Learning what a minibinder needs on a DUF1643 domain protein

The target is a DUF1643 domain-containing protein from Comamonadaceae, and the binder is a minibinder of 89 residues.

Target sequence: MLYDLYSNDESDQWRYLLGRAGRRTLVTVGLNPSTATQERSDPTVARVDEVARRNGFDGFVMANLYPVRATDYRTLPAKVNRVAFDRNLAAIEEVVAAQAEPVIWAAWGAPVVHHAYFLRARDELQRRLARFEPRWLRFGELTATGHPRHASRLDYDWSFAPYDFED

Starting binder sequence: MDLSSLSDEELLQALVEQSPKIKKALEELKEEASAGRSSQEIQRRLQSPEFGDEVGRTLRELSGGNLSPREERRLVERAYIAASEIIFR

In silico complex, binder last:
């Protein structure tokens, strides 16, 4: 198997977590999963893995604001799948709680505004994870509308900087 | 009024009480969702400039004009989230 951390529903239609354990693990939060499985990567996961290695993390976790697979988030229904939503947030909270000094890469992109449940998940993660005192990071500059960039389009020469949620 | 201290539900309720246009729009969208109108169309109307501008205008009224553009965008976003959750519940 390509990844030793993998969390999903029974049918692999909802993927919560994918990654590789390490002593210093980078938790990345994208938008929603595409095609990667425990045995197969995709371009976004491969880029996250590479950024993690280049920046001193010997492990990584790919998580998302919403766990339902779609290569084009615009095809996802407007009505939230409540079971999927709740299980996804719980899975992310669990992996973050396990980190002694959690570091989280915000990587959902400007498309976060497309569905209300992406925005709700972002807000809930900020609130629920606060007690773990995570370091929230962005990679490269924010988008023109103030969002952290998605990992599907990045330059490996960019740097991490603090990501601040808007007040 | 300190709008940022309100819950999303309280914020939406304040908007509905202040703006008959917002109240009517949300009632119509909720009925259309119940009647089977496509959720994509309803979502597009919630995110329309017409709806967002009316929410922003109403927020400025409720705050006495003391919102920065950043604060207003955040509150408009919170209003959208709350409205969507009620409509698609």
């Amino acid at each position: 198997m390509l990844y030793d951390l993998y969390s999903n529903d029974e049918s692999d239609q909802w993927r919560y977590l994918l990654g590789r354990a390490g002593r210093r693990t980078l938790v990345t939060v994208g938008l929603n999963p595409s095609t990667a499985t425990q045995e197969r990567s995709d371009p976004t996961v491969a880029r996250v893995d590479e950024v993690a290695r280049r920046n001193g993390f010997d492990g990584f976790v790919m998580a998302n604001l919403y766990p339902v697979r779609a290569t084009d988030y615009r095809t996802l229904p407007a009505k939230v799948n409540r079971v999927a939503f709740d299980r996804n947030l719980a899975a992310i909270e669990e992996v973050v709680a396990a980190q002694a000094e959690p570091v989280i890469w915000a990587a959902w992109g400007a498309p976060v505004v497309h569905h209300a449940y992406f925005l709700r998940a972002r807000d809930e993660l900020q609130r629920r994870l606060a007690r773990f005192e995570p370091r929230w990071l962005r990679f490269g500059e924010l988008t023109a509308t103030g969002h952290p960039r998605h990992a599907s389009r990045l330059d490996y020469d960019w740097s991490f900087a603090p990501y601040d949620f808007e007040d | 009024m300190d709008l940022s201290s309100l819950s999303d539900e309280e914020l939406l309720q304040a908007l509905v009480e202040q703006s008959p246009k917002i109240k009517k729009a949300l009632e119509e969208l909720k009925e259309e969702a119940s009647a089977g109108r496509s959720s994509q169309e309803i979502q597009r109307r919630l995110q329309s400039p017409e709806f967002g501008d009316e929410v922003g205008r109403t927020l400025r009224e409720l705050s006495g004009g003391n919102l920065s553009p950043r604060e207003e965008r955040r509150l408009v976003e919170r209003a959208y989230i709350a409205a969507s959750e009620i409509i698609f519940r």

All structures and outcomes here come from a structure prediction model; no assay has measured any of them.

The starting design is the first working design, and it keeps that role until a variant is predicted to bind better. What does p.Arg74Ala do to it? Arg74 of the binder sits on helix 5, the last helix, where it forms a salt bridge with Asp123 of the target while lying close to another positive charge, the target's Arg122. The mutation removes both the attraction and the repulsion. Predicted binding is weaker, so Arg74 stays. Ala74 has no steady contact with the target, and the likely reason for the loss is that the pairing with Asp123 is worth more than relief from Arg122.

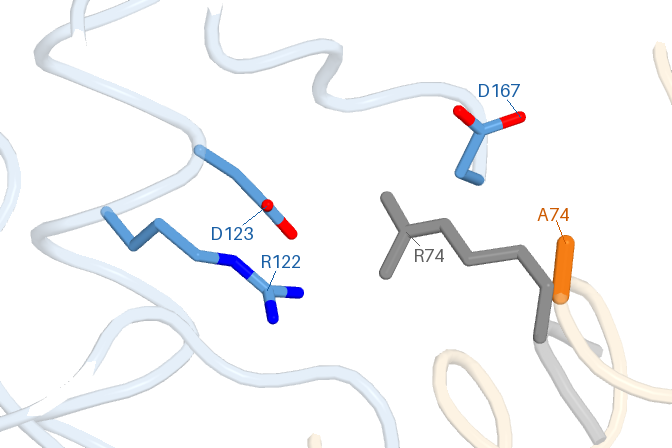
Close-up of p.Arg74Ala with target residues Arg122, Asp123 and Asp167; the old side chain is gray, the new one orange and the target blue. Only one of the repeated predictions is pictured each time, with dashes for its possible hydrogen bonds; the text follows the consensus of the predictions, so the two can differ.

One turn further along the same helix is Glu77, which rests against the target's Leu119 and forms a salt bridge with its Arg122. Could an aromatic ring do the job instead, as in p.Glu77Tyr? Predicted affinity is much lower, and the working design is unchanged. The model finds no placement of this variant that it trusts, so there are no new contacts to read. Tyrosine is bulkier than glutamate and has no negative charge to offer Arg122, and either difference may contribute.

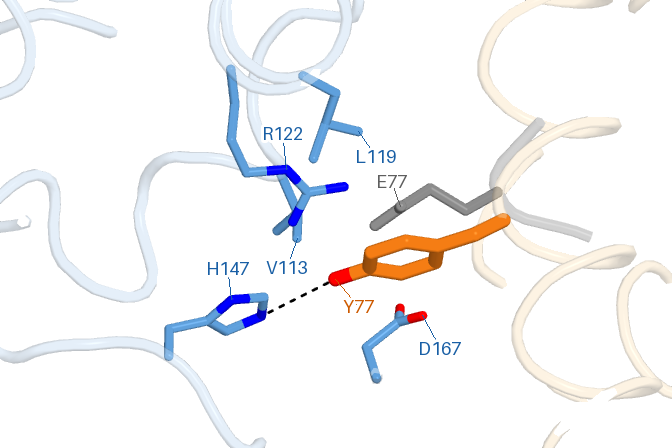
Close-up of p.Glu77Tyr, with target residues Val113, Leu119, Arg122, His147 and Asp167.

Now move to helix 3. Ser39 is at the edge of the interface, only just in reach of the target's Ala78. What should we expect from p.Ser39Asp, which puts a larger, negatively charged side chain there? Predicted binding is stronger, and this variant becomes the working design. Asp39 now lies firmly against Ala78. The extra size probably helps it make that contact, though the contact alone may not be the whole explanation.

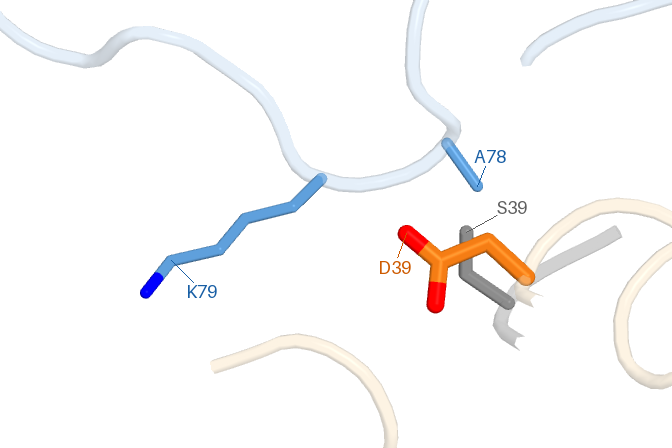
Close-up of p.Ser39Asp, with target residues Ala78 and Lys79.

Glu85, near the end of helix 5, forms a salt bridge with the target's Arg120. The binder's Asp8, on helix 1, pairs with the same arginine. With that second acid present, can the design spare Glu85, as p.Glu85Ala asks? It seems not: predicted affinity falls a long way, and Glu85 is kept. Ala85 makes no steady contact, and the salt bridge from Asp8 disappears from the model too. Gln47, Arg70 and Arg74 pick up hydrogen bonds to the target's backbone, but these don't make up the difference. Losing the negative charge opposite Arg120 is the likely cause.

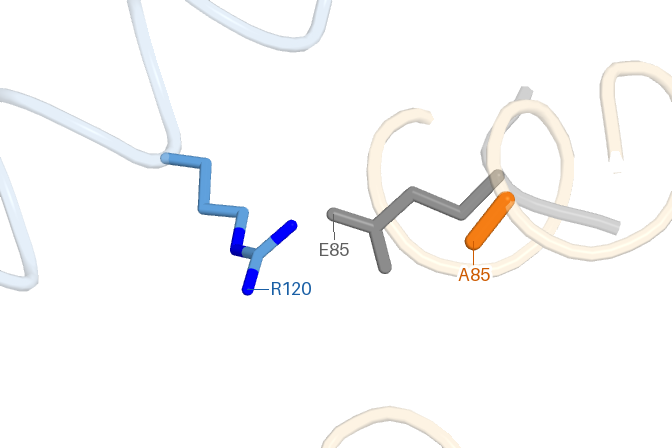
Close-up of p.Glu85Ala, with target residue Arg120.

What about a position that doesn't touch the target at all? Ser4 lies in a loop near the start of the chain, and p.Ser4Arg gives it a long, positively charged side chain. Predicted binding is about the same, so the mutation isn't carried forward. Arg4 has no steady contact with the target either, which fits the lack of any clear effect.

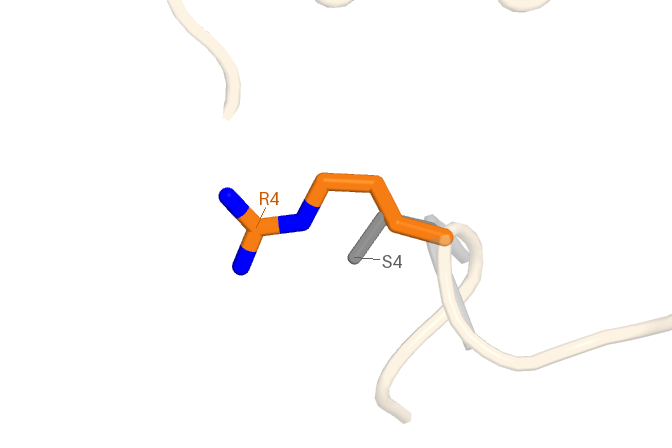
Close-up of p.Ser4Arg; no target residue is close enough to be drawn.

Return to Arg74, with its salt bridge to the target's Asp123 and its uncomfortable neighbor Arg122. If the positive charge is kept but the side chain changes, as in p.Arg74Lys, does the design notice? Hardly: predicted affinity is level with that of the working design, which stays as it is. Lys74 pairs with the target's Glu166 instead of Asp123, while Gln43 loses a hydrogen bond to the backbone of His114. This patch of the target has several acidic residues, so a positive charge can probably find a partner in more than one way.

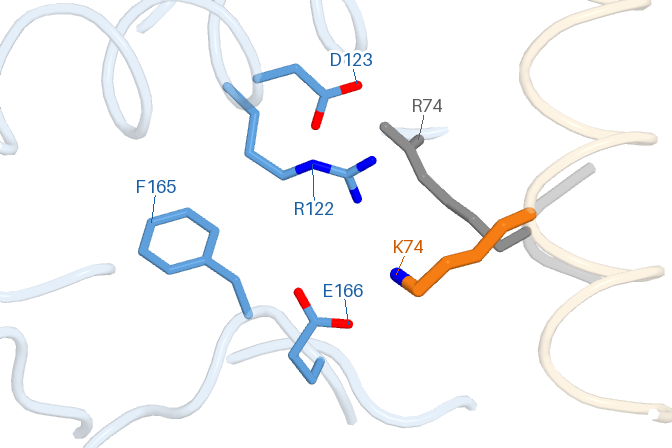
Close-up of p.Arg74Lys, with target residues Arg122, Asp123, Phe165 and Glu166.

Next, four mutations arrive together: p.Asp8Leu, p.Gln40Thr, p.Arg70Gln and p.Arg74Lys. Before them, Asp8 pairs with the target's Arg120, Gln40 hydrogen-bonds to the backbone of the target's Arg74, Arg70 forms a salt bridge with Glu166, and the binder's own Arg74 pairs with Asp123. How does the set fare? Predicted binding is weaker, and none of the four is kept. Leu8 lies against Arg120, and Lys74 hydrogen-bonds to the backbone of Phe165, but Thr40 and Gln70 have no steady contacts. As p.Arg74Lys alone makes little difference, the trouble probably involves the other three, though nothing here separates them.

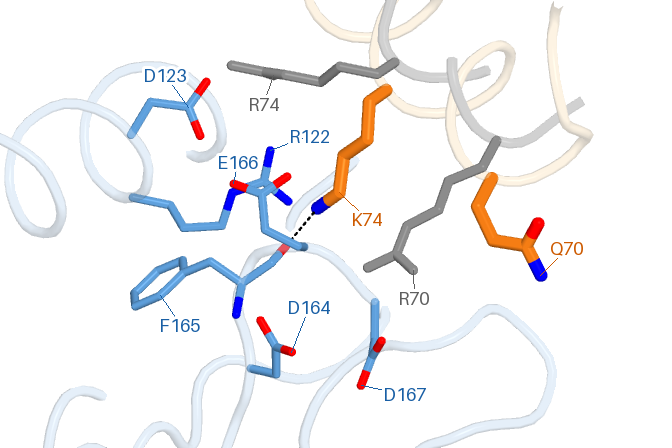
Close-up of p.Arg74Lys and p.Arg70Gln, with target residues Arg122, Asp123, Asp164, Phe165, Glu166 and Asp167.

Asp8 can also be tested alone. In p.Asp8Asn the side chain keeps nearly the same size but gives up its charge, and with it the salt bridge to the target's Arg120. Is that a cost? The prediction says otherwise: predicted affinity is higher, and the variant becomes the working design. Asn8 has only a slight contact with Arg120, while Glu85 still pairs with that arginine. Gln47 gains a hydrogen bond to the backbone of His114, but Asp39 loses its contact with Ala78 and Arg74 its salt bridge with Asp123. These contacts don't explain the improvement.

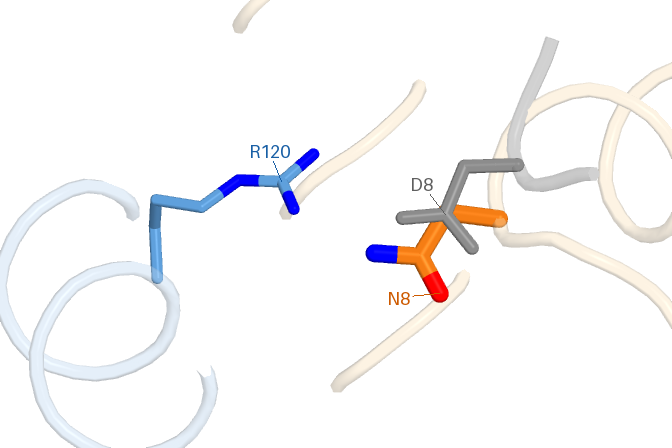
Close-up of p.Asp8Asn, with target residue Arg120.

Ile87 is on helix 5 but has no steady contact with the target. Does trimming it slightly, with p.Ile87Val, matter? Predicted binding barely moves, and isoleucine stays in the working design. Val87 doesn't touch the target either, and the two side chains are similar in size and equally greasy, so a quiet result is unsurprising.

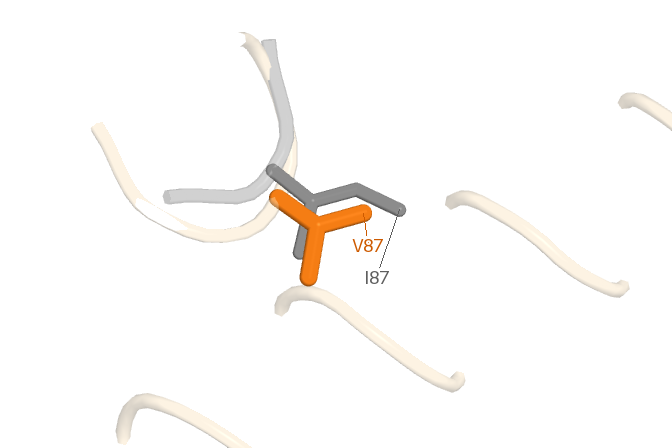
Close-up of p.Ile87Val; no target residue is close enough to be drawn.

In the current working design, Arg74 hydrogen-bonds to the backbone of the target's Phe165 and still sits near Arg122. Would a greasy side chain of fair size, p.Arg74Leu, serve in its place? Predicted affinity is far lower, and arginine remains. Leu74 manages only a light contact with Glu166. It can neither hydrogen-bond nor carry a positive charge, which probably suits it poorly to these acidic surroundings.

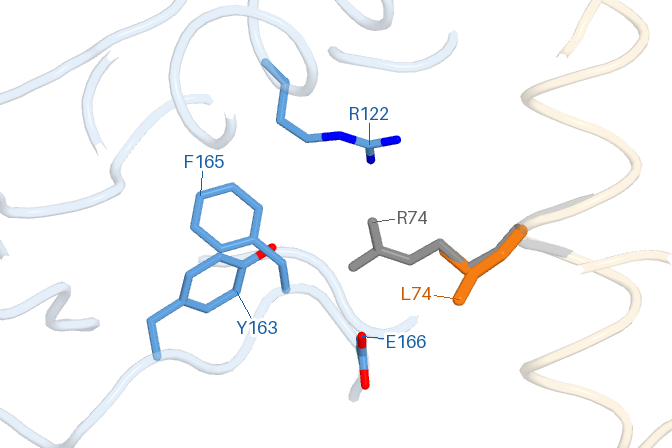
Close-up of p.Arg74Leu, with target residues Arg122, Tyr163, Phe165 and Glu166.

Tyr80 lies in the middle of the helix 5 contact. Its ring rests on the target's Ala116 and Leu119, and it also hydrogen-bonds to the backbone of His114. What if it becomes a long, charged chain, p.Tyr80Lys? Predicted binding is much weaker, and Tyr80 is retained. The model has no trustworthy placement for this variant, so Lys80 can't be assigned contacts. A likely reason is that lysine has no aromatic face to cover those two nonpolar residues.

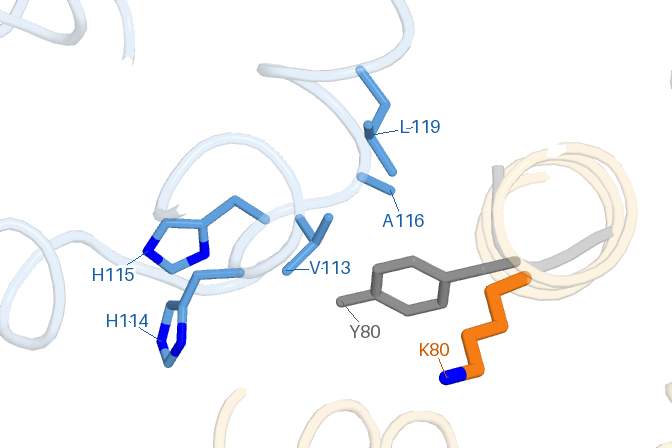
Close-up of p.Tyr80Lys, laid onto the earlier design's pose, with target residues Val113, His114, His115, Ala116 and Leu119.

Gln43, on helix 3, does several things at once: it lies against the target's Ala78 and hydrogen-bonds to both the backbone of His114 and the side chain of His115. Serine is also polar, so can p.Gln43Ser stand in? Predicted affinity drops sharply, and the mutation is not adopted. Ser43 just grazes Ala78, and Gln47 loses its hydrogen bond to the backbone of Val113. Asp39 and Phe88 gain contacts nearby, without rescuing the prediction. Serine is probably too short to fill the space that glutamine did.

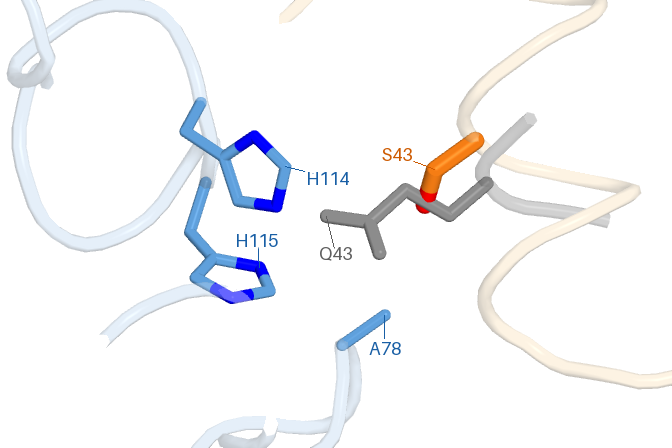
Close-up of p.Gln43Ser, with target residues Ala78, His114 and His115.

The same position now changes in company: p.Ser4Arg, p.Ala33His, p.Gln43Ile and p.Ile87Val. Residues 4, 33 and 87 have no steady target contacts, so the visible question is whether isoleucine can replace a glutamine that makes two hydrogen bonds. Where does the set land? Predicted binding is stronger, and all four mutations enter the working design. Ile43 lies against His114, Asp39 both contacts Ala78 and hydrogen-bonds to its backbone, and Gln40 hydrogen-bonds to the backbone of the target's Arg74. Since p.Ser4Arg and p.Ile87Val each do little alone, the gain may come from p.Gln43Ile, p.Ala33His or the combination; it can't be assigned.

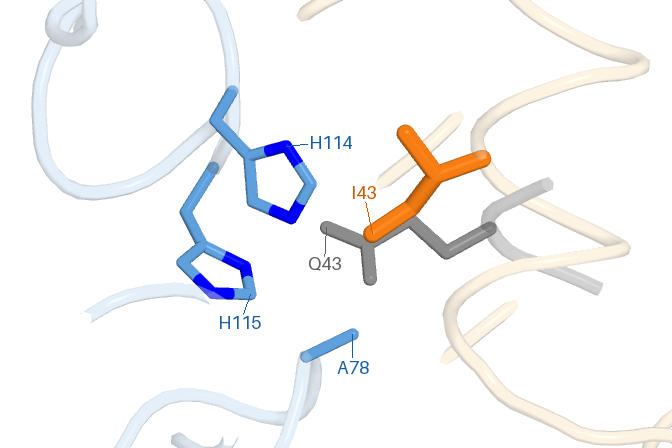
Close-up of p.Gln43Ile, with target residues Ala78, His114 and His115.

One turn along helix 3, Gln47 hydrogen-bonds to the backbone of the target's Val113. Asparagine carries the same amide group on a shorter chain. Is p.Gln47Asn close enough? Predicted affinity is lower, and glutamine stays. Asn47 has just a faint contact with Val113 and His114, and the hydrogen bond is gone. The chemistry is the same, so reach is the likely problem.

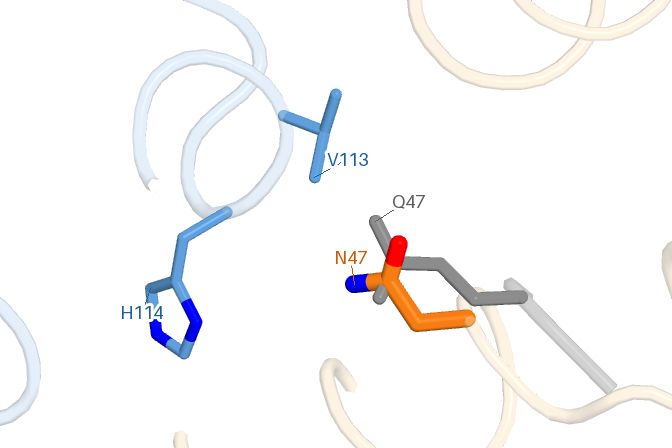
Close-up of p.Gln47Asn, with target residues Val113 and His114.

At Glu85, the salt bridge to the target's Arg120 can be tested more finely. With p.Glu85Gln the size is almost unchanged, but the charge is gone. Which matters more? Predicted binding is much weaker, so the mutation is left out. Gln85 contacts Arg120 only lightly; Arg70 gains a hydrogen bond to the backbone of Glu166, and Gln40 loses its own to the backbone of Arg74. As with alanine, the missing negative charge is the probable reason.

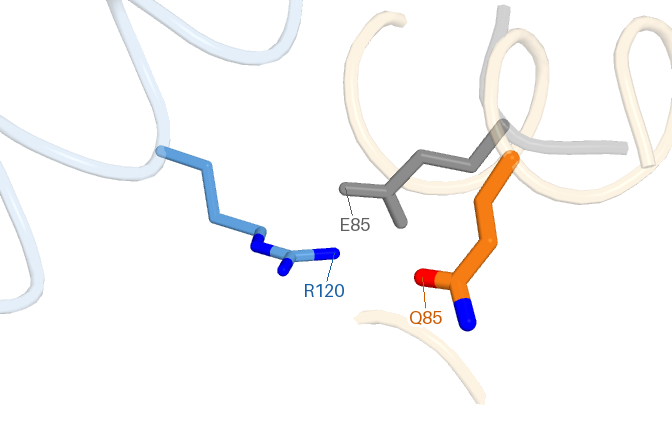
Close-up of p.Glu85Gln, with target residue Arg120.

Finally, consider p.Ile43Gln, p.Arg44Ala, p.Pro49Ala and p.Glu85Asp together. Ile43 rests on His114 and Glu85 pairs with Arg120, while Arg44 and Pro49 have no steady contact with the target. Do a restored glutamine and a shorter acid improve matters? Predicted affinity is lower, and the working design stands. Gln43 recovers its contact with Ala78 and its hydrogen bonds to His114 and His115, and Asp85 keeps the salt bridge. However, Asp39 and Gln40 lose their contacts. The blame can't be divided among the four mutations.

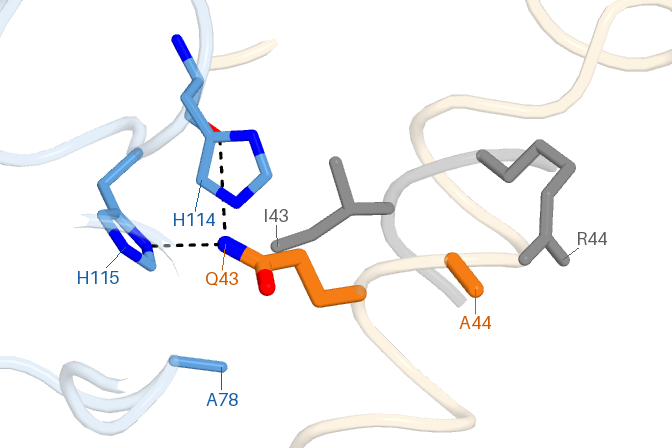
Close-up of p.Ile43Gln and p.Arg44Ala, with target residues Ala78, His114 and His115.

The best design overall is therefore the one carrying p.Ser4Arg, p.Asp8Asn, p.Ala33His, p.Ser39Asp, p.Gln43Ile and p.Ile87Val. Its predicted binding is far stronger than that of the starting design.

Final binder sequence: MDLRSLSNEELLQALVEQSPKIKKALEELKEEHSAGRSDQEIIRRLQSPEFGDEVGRTLRELSGGNLSPREERRLVERAYIAASEIVFR

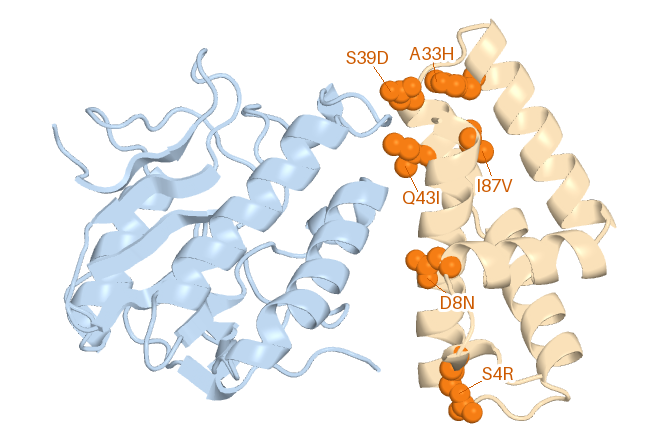
The whole final complex, with the target pale blue, the binder pale orange and the side chains that differ from the start as orange spheres.

What does this target want from a binder? The predictions favor a last helix that matches the target's mix of charged and nonpolar residues. Position 85 needs a negative charge facing Arg120: both neutral replacements cost a great deal, while aspartate keeps the salt bridge but appears only within a losing set. Position 77 favors glutamate, near Leu119 and Arg122, over tyrosine. Position 80 favors tyrosine against Ala116 and Leu119, and lysine is a poor substitute. Position 74 wants a positive charge among the acidic residues; arginine and lysine are predicted to be about equal, while alanine and leucine both lose.

On helix 3, position 47 favors glutamine, long enough to reach the backbone of Val113, and position 39 favors aspartate over serine beside Ala78. Position 43 needs a side chain with some size: serine is too small, and glutamine and isoleucine both work, with isoleucine only tentatively ahead because it was always tested alongside other mutations. On helix 1, asparagine is preferred to aspartate at position 8, for reasons the contacts don't reveal. Above all, the predictions advise against removing charge at 74 or 85, shortening 43 to serine or 47 to asparagine, and giving up the aromatic ring at 80.